# Editing a minibinder against a DUF5680 domain-containing protein

The target was a DUF5680 domain-containing protein from Betaproteobacteria, possibly a single domain of it.

Target sequence: MQLLSYLGKPLKSDEVIELLERFDMQVVYEFDRLHEDSPDAYYASAYDGGFQCGFNEHQVLNVIWTYVSPAEGHAAVDLATLGTPAFDRFALARDYAQHKGIRTTQSQSGDGWIRFEYDTAWVHYEFTEGRLTRVTLSRPNP

Starting binder sequence: VDYKERVLDLVRRQRGYMRGYKEFKKEVEELLEKGERKKVIEYIKKKIKNGDFINEEIAQKALNRIKEIFKEQEEIEKLN

Folding the sequences together gives this model.
Amino acid sequence: MQLLSYLGKPLKSDEVIELLERFDMQVVYEFDRLHEDSPDAYYASAYDGGFQCGFNEHQVLNVIWTYVSPAEGHAAVDLATLGTPAFDRFALARDYAQHKGIRTTQSQSGDGWIRFEYDTAWVHYEFTEGRLTRVTLSRPNP
Amino acid sequence: VDYKERVLDLVRRQRGYMRGYKEFKKEVEELLEKGERKKVIEYIKKKIKNGDFINEEIAQKALNRIKEIFKEQEEIEKLN
Repeated sequence: MQLLSYLGKPLKSDEVIELLERFDMQVVYEFDRLHEDSPDAYYASAYDGGFQCGFNEHQVLNVIWTYVSPAEGHAAVDLATLGTPAFDRFALARDYAQHKGIRTTQSQSGDGWIRFEYDTAWVHYEFTEGRLTRVTLSRPNP
Repeated sequence: VDYKERVLDLVRRQRGYMRGYKEFKKEVEELLEKGERKKVIEYIKKKIKNGDFINEEIAQKALNRIKEIFKEQEEIEKLN
């Protein structure tokens, strides 16, 4: 299973439905109740799988939060399921991106983050106290 | 609907996209209750500049909408 490969798939696709069933995920709908021109959104958590999916107003999967350190009621994600390299330290991620010629943006602070910016996906690596704590997989255009 | 609730709804939608969300939400709530609208704007701008949001374009759109809400409220207050 490669979580990155689910980006851009419709909520009602066979692949996403199978994912939802496999991890016993329930879709929660969040509409623009105050009419602030906020897009409708849908969320589904795989608490034991350590990830949460977000879908845009067109029900397209546009973000997956993966918790390397347990958080928000989620267990730790299996790093082998991400579909992208995992890095234990910021410097390893930075050096990998430089070696591969991957475009990046990164935090200004020393306990920060680095975002790999592929044409069809962003991969955001978040480090806390020098260790990887969260990897967020997203489409570049929100 | 109270303008403070409108702003906090936009803030709530940043959950997941932000480091330190609970502290961020609490600070915005406190500033709104004190009527410190300029400080809300400055605080969010600082968080964007410091990279506390994992997608700065999503955060910037929310900030722009918050500015519009504050401007609308100022117009209402001038009429009273």

All structures and binding effects here were computed, not measured.

1. Carrying Gly51Val, the binder was predicted to attach less firmly, so the starting design remained the incumbent. Gly51, in a binder loop, had hydrogen-bonded through its backbone to target Trp113. The variant could not be placed reliably, so its contacts offered no explanation. Glycine allows backbone angles that branched valine resists, which may have mattered.

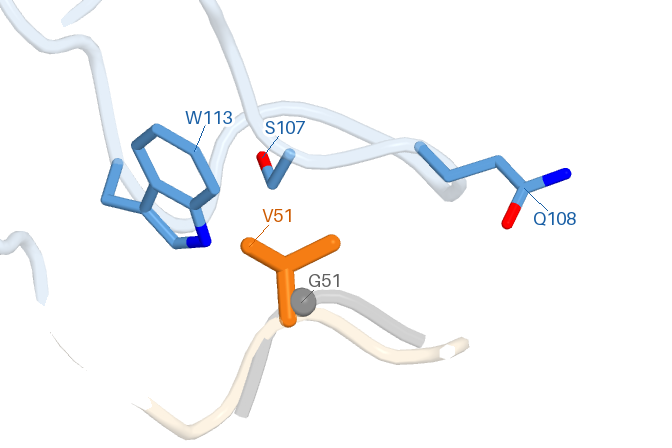
Gly51Val near target Ser107, Gln108 and Trp113, with the old side chain gray, the new one orange and target residues blue. The close-ups each come from a single predicted structure, whose polar contacts are dashed; the text follows the consensus of the predictions, so the two can differ.

2. Arg19His seemed to leave predicted affinity where it was, and was not kept. This loop arginine had formed a salt bridge with target Glu126 and a hydrogen bond to the Phe127 backbone. Histidine hydrogen-bonded to Glu126 and rested against target Gly112 and Trp113, suggesting that the salt bridge was replaceable.

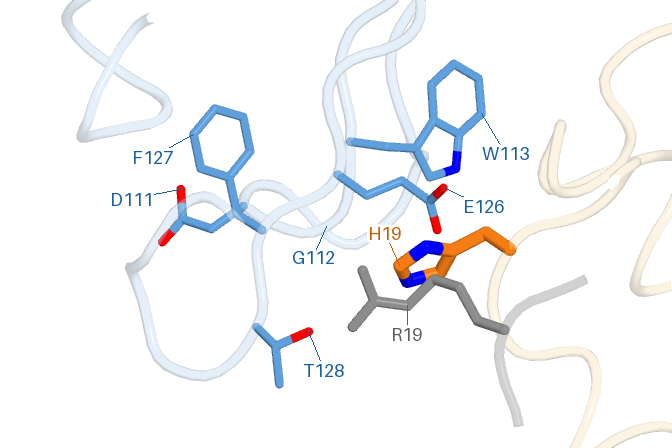
Arg19His near target Gly112, Trp113, Glu126 and Phe127.

3. What Arg13Lys did to predicted binding was reduce it. From the binder's first helix, Arg13 had lain against target Glu30 and Ser38 and hydrogen-bonded to the backbones of Phe31 and Pro39. No dependable pose emerged with lysine. Since the charge was preserved, the site probably needed arginine's broad guanidinium group, which can donate hydrogen bonds in several directions.

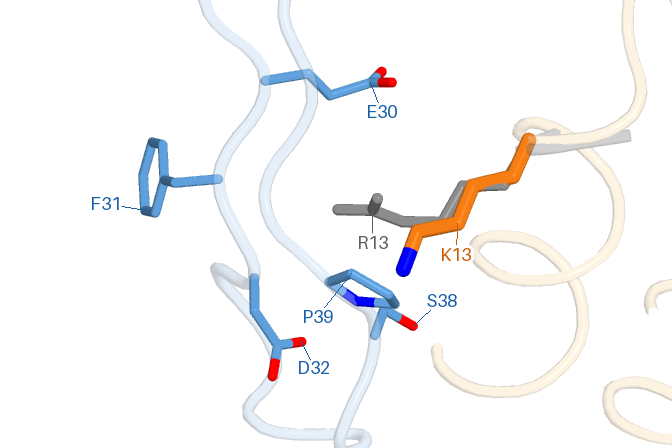
Arg13Lys, laid onto the earlier pose, near target Glu30, Phe31, Ser38 and Pro39.

4. Think of Tyr17Asp as a predicted downgrade to binding. The loop tyrosine had packed against target Val63 and Trp65, and the variant's position on the target was uncertain. A short, charged aspartate would be expected to cover this nonpolar patch poorly.

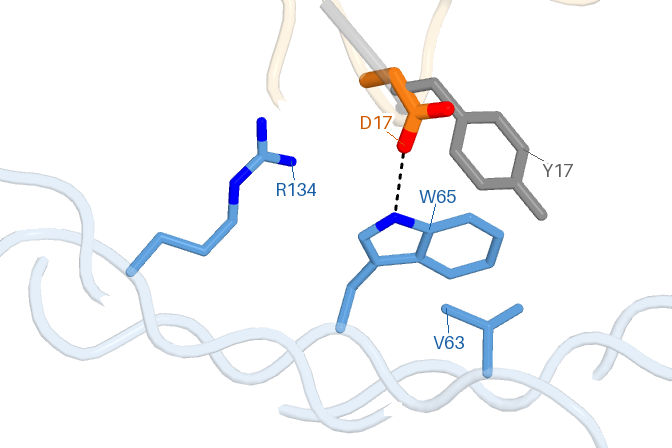
Tyr17Asp near target Val63, Trp65 and Arg134.

5. Swapping in Asn55Tyr gave a stronger predicted binder, which became the incumbent. The loop asparagine had touched only target Trp122. Tyrosine kept that contact, reached Ser138 and Pro142, and hydrogen-bonded to Ser138. Its ring probably filled a surface that asparagine was too small to cover, as aromatic rings pack well against tryptophan and proline.

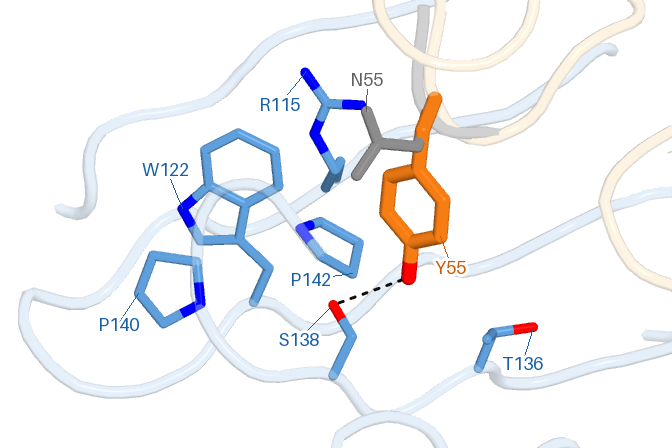
Asn55Tyr near target Trp122, Ser138 and Pro142.

6. Carrying Arg15Val and Arg65Thr, the binder was predicted to attach far less firmly. Loop residue Arg15 had only grazed target Glu72, while Arg65, in the fourth helix, had packed against target Glu36 and formed a salt bridge with it. The variant had no trustworthy pose. Losing that bridge was a plausible cause, but the two edits could not be separated.

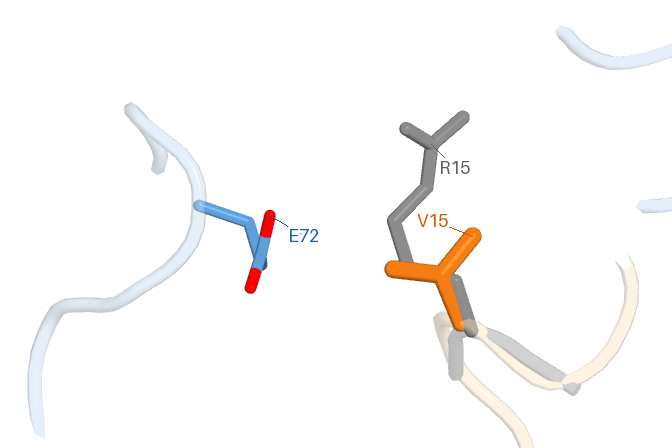
Arg15Val, laid onto the earlier pose, near target Glu72.

7. Arg19Tyr appeared to leave predicted affinity much higher, and this variant became the incumbent. Arginine's links to target Glu126 and Phe127 disappeared as the binder shifted. Tyrosine instead packed against target His124 and Thr136, hydrogen-bonded to Arg115, and bonded through its backbone to Arg134. A ring with a polar tip plausibly suited these strands, although the gain may have reflected the whole new pose.

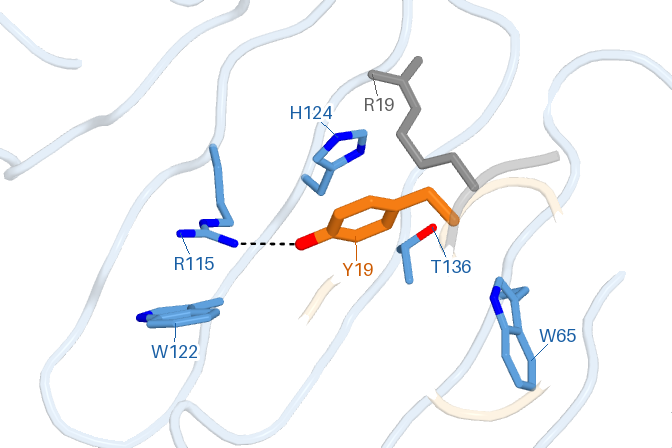
Arg19Tyr, with the old binder laid onto the new pose, near target Arg115, His124 and Thr136.

8. The effect of Asp9Tyr on predicted binding was to reduce it. In the first helix, Asp9 had touched target Leu34 and sat near the like-charged Asp32. Tyrosine removed that repulsion, hydrogen-bonded to Asp32 and the backbones of Phe31 and Arg33, and packed more widely along the same target loop. Although binder Val1 lost its contact with Leu34, the contacts did not readily explain the decline: a busier interface need not be a better one.

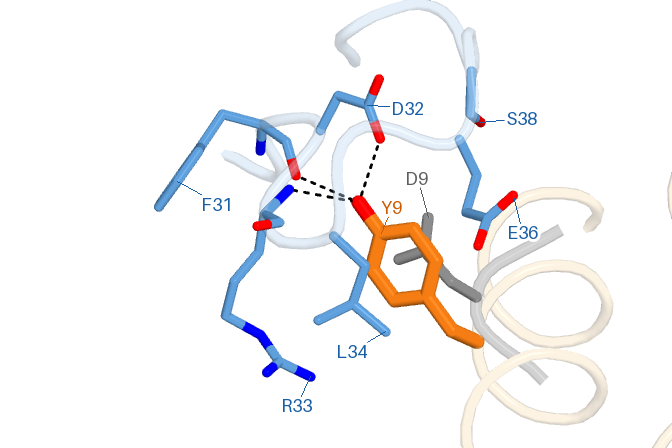
Asp9Tyr near target Phe31, Asp32, Arg33 and Leu34.

9. Arg12Lys was best thought of as a neutral edit for predicted binding, and the incumbent stayed. Arg12, in the first helix, had formed a salt bridge with target Glu30 while lying close to the positive Arg33. Lysine only brushed Glu30. Losing an attraction and a repulsion together may have evened out, in contrast to the same substitution at position 13.

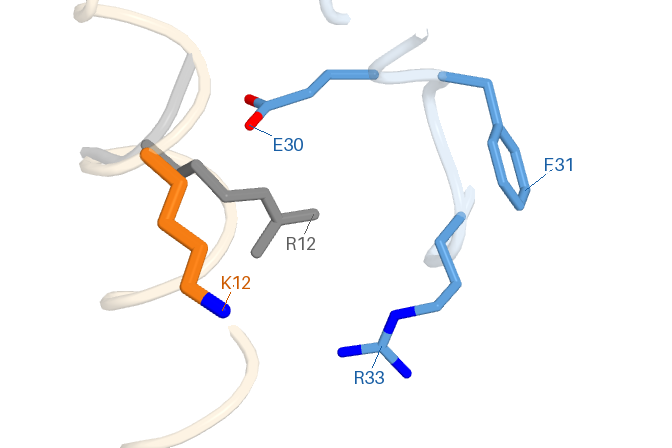
Arg12Lys near target Glu30, Phe31 and Arg33.

10. Swapping in Arg15Met left a weaker predicted binder. In the incumbent's pose, Arg15 packed against target Tyr43 and hydrogen-bonded to Gln52. Methionine made no lasting contact, and neighbouring binder Gly16 lost its backbone bond to Tyr43. Length alone was apparently not enough without arginine's polar head.

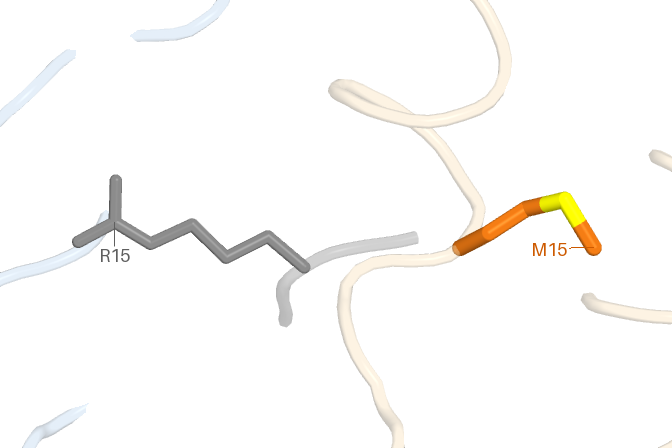
Arg15Met, with the old binder laid onto the new pose and no target residue close enough to draw.

11. With Met18Lys and Tyr21Ile, the binder was predicted to attach more firmly, and both edits entered the incumbent. Loop residue Met18 had made a backbone hydrogen bond to target Trp65, whereas lysine lay against Glu126, a chemically suitable neighbour. Position 21, in the second helix, had no steady target contact before or after. The pose shifted again: binder Tyr17 took over the site Tyr19 had held by target Arg115, His124 and Thr136, and binder Arg15 gained hydrogen bonds to target Tyr43 and the Phe55 backbone. Neither edit could be credited alone.

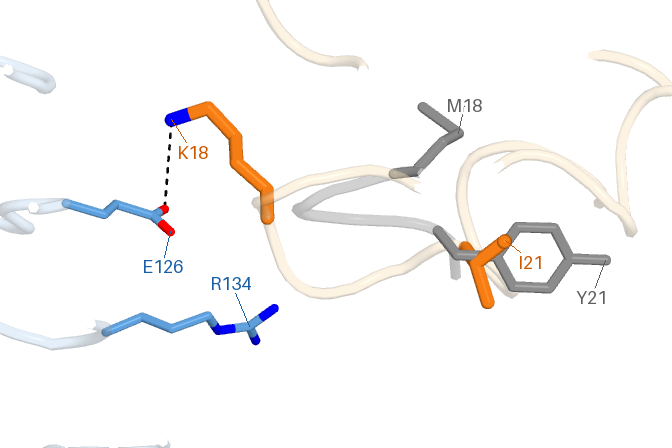
Met18Lys and Tyr21Ile, with the old binder laid onto the new pose, and target Glu126 and Arg134.

12. Together, Tyr17Arg and Lys18Arg seemed to leave predicted affinity lower. Tyr17 had packed against target His124 and Thr136, hydrogen-bonded to Arg115 and made a backbone bond to Arg134. Arginine there packed against and hydrogen-bonded to His124, but lost the rest and brought positive charge close to Arg115. Position 18 still touched target Glu126, making position 17 the likelier cause, though the pairing left this open.

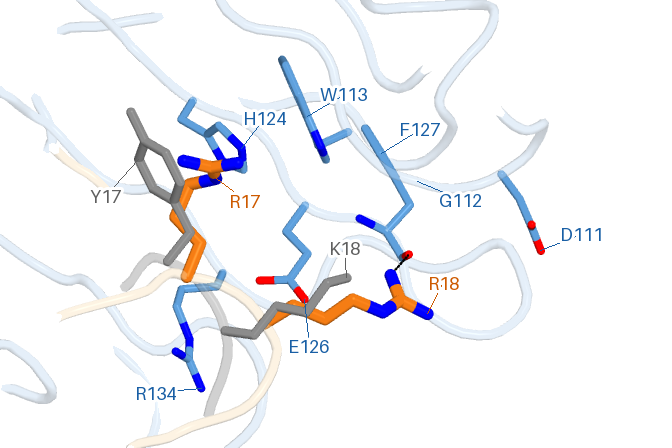
Tyr17Arg and Lys18Arg near target His124, Glu126 and Arg134.

13. What Arg13Thr did to predicted binding was reduce it sharply. By now Arg13 hydrogen-bonded to the backbones of target Glu30, Phe31, Ser38 and Pro39 and to the Ser38 side chain, and formed a salt bridge with Asp40. The variant could not be positioned with any certainty. Short, uncharged threonine presumably could not reach into this loop, let alone reproduce the network.

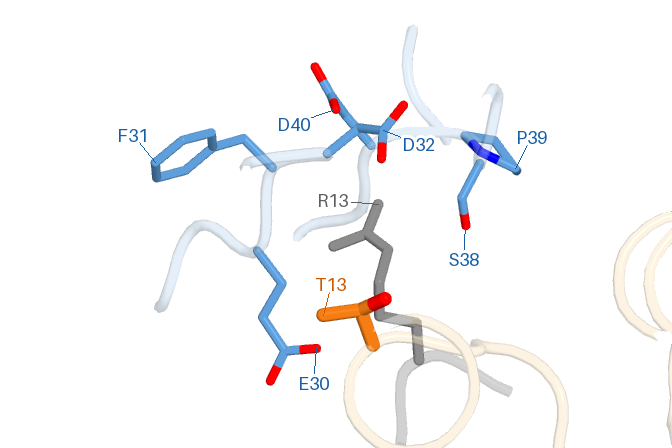
Arg13Thr, laid onto the earlier pose, near target Glu30, Phe31, Ser38, Pro39 and Asp40.

14. Think of Tyr17Lys as a large predicted downgrade. Lysine retained only the packing against target His124, giving up tyrosine's contacts with Arg115, Arg134 and Thr136. This single edit supported the suspicion from variant 12 that a flexible, positive chain was a poor substitute for a ring on a surface already bearing arginines.

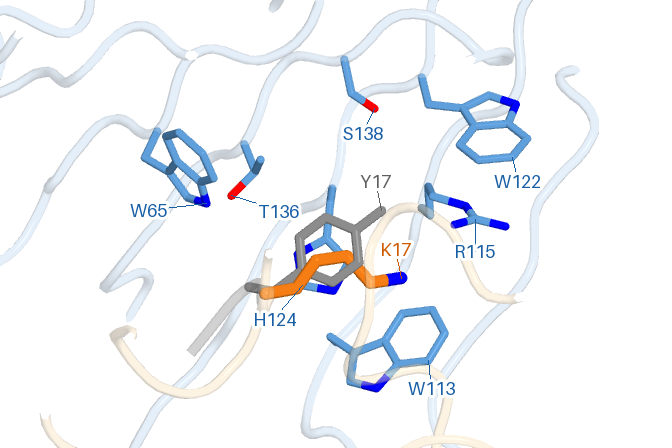
Tyr17Lys near target Arg115, His124 and Thr136.

15. Swapping in Glu5Phe and Leu10Ile left an about equally good predicted binder, and neither was kept. In the first helix, Glu5 had formed a salt bridge with target Arg33, whereas phenylalanine packed against Leu34. Isoleucine touched target Glu36 as leucine had. Nonpolar contact may have compensated for the lost bridge, although opposing effects of the two edits could not be excluded.

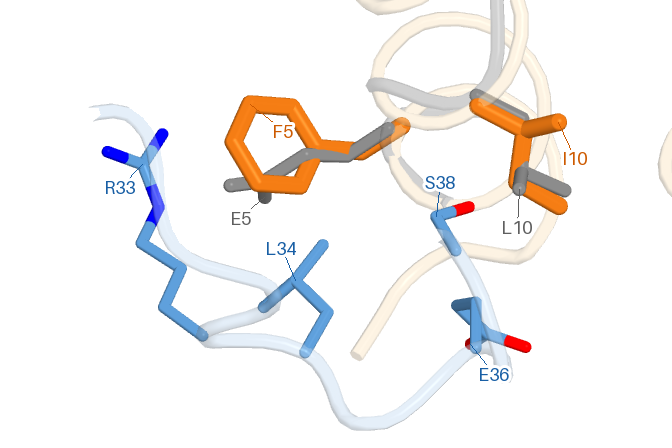
Glu5Phe and Leu10Ile near target Arg33, Leu34 and Glu36.

16. Carrying Tyr55Trp, the binder was predicted to attach about as firmly, so tyrosine stayed. In this pose, Tyr55 packed against target Val63, Asn141 and Pro142 and hydrogen-bonded to the backbones of Asn62 and Arg139. Tryptophan kept that packing, leaned on Asn62, and bonded to the Arg139 and Pro140 backbones. Either large, hydrogen-bonding ring apparently suited the site.

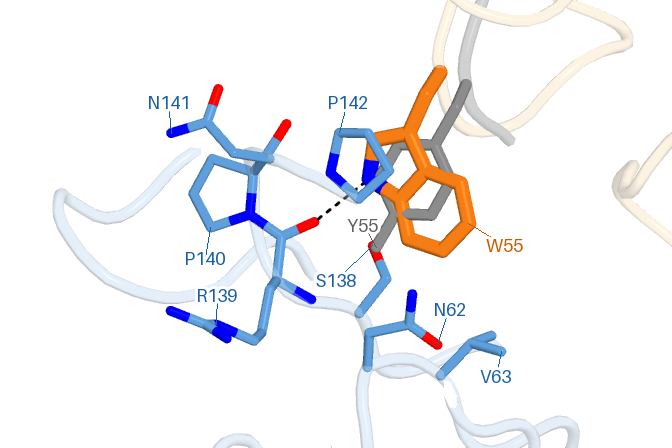
Tyr55Trp near target Asn62, Val63, Arg139, Pro140, Asn141 and Pro142.

17. Asp9Ala with Lys18Gln appeared to leave predicted affinity lower. Alanine still touched target Leu34 and removed the like-charge pairing with Asp32, while glutamine still touched Glu126 but lacked lysine's complementary charge. Binder Glu5 also lost its salt bridge to target Arg33. Either edit could have been responsible, but as in variant 8, removing an apparent repulsion at position 9 brought no net benefit.

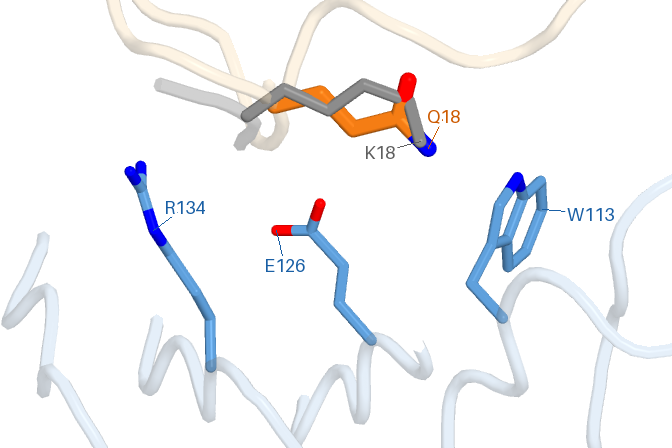
Lys18Gln near target Trp113, Glu126 and Arg134.

The best design overall was variant 11, which carried Met18Lys, Arg19Tyr, Tyr21Ile and Asn55Tyr. It was predicted to bind far better than the starting design, with a confidently modelled interface.

Final binder sequence: VDYKERVLDLVRRQRGYKYGIKEFKKEVEELLEKGERKKVIEYIKKKIKNGDFIYEEIAQKALNRIKEIFKEQEEIEKLN

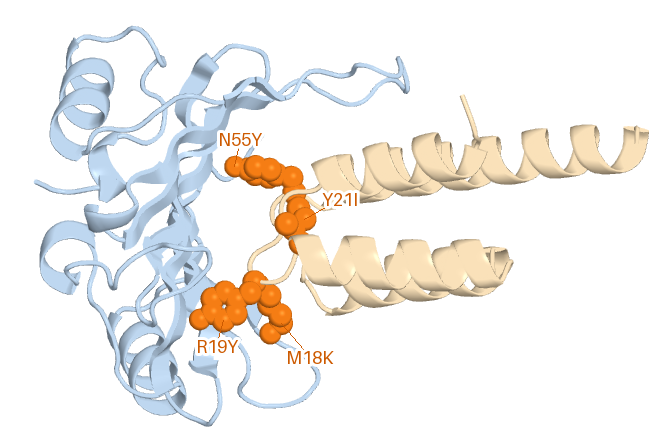
The final complex, with the target pale blue, the binder pale orange and side chains that differ from the start as orange spheres.

Along the target's acidic stretch from Glu30 to Asp40, the predictions favored arginine at binder position 13, bonding to several backbone groups; neither lysine nor threonine could replace it. Binder Arg6, Lys61 and Arg65 added salt bridges to target Glu36 and Asp37, though none was tested alone. Positions 5, 10 and 12 tolerated the edits tried.

On the target's strands, the predictions favored binder Arg15 by Tyr43, and a tyrosine against His124 and Thr136 that hydrogen-bonded to Arg115. Binder Tyr17 finally filled that role, while Tyr19, despite its earlier large predicted gain, ended without a steady contact. Position 55 did well with tyrosine or tryptophan by the target's C-terminal residues. Lysine at 18, beside target Glu126, was favored too, but only on evidence from paired edits.

The predictions argued against charged side chains at binder position 17, nonpolar replacements for Arg15, valine in place of Gly51, and replacing Asp9 merely because it sat near a like charge.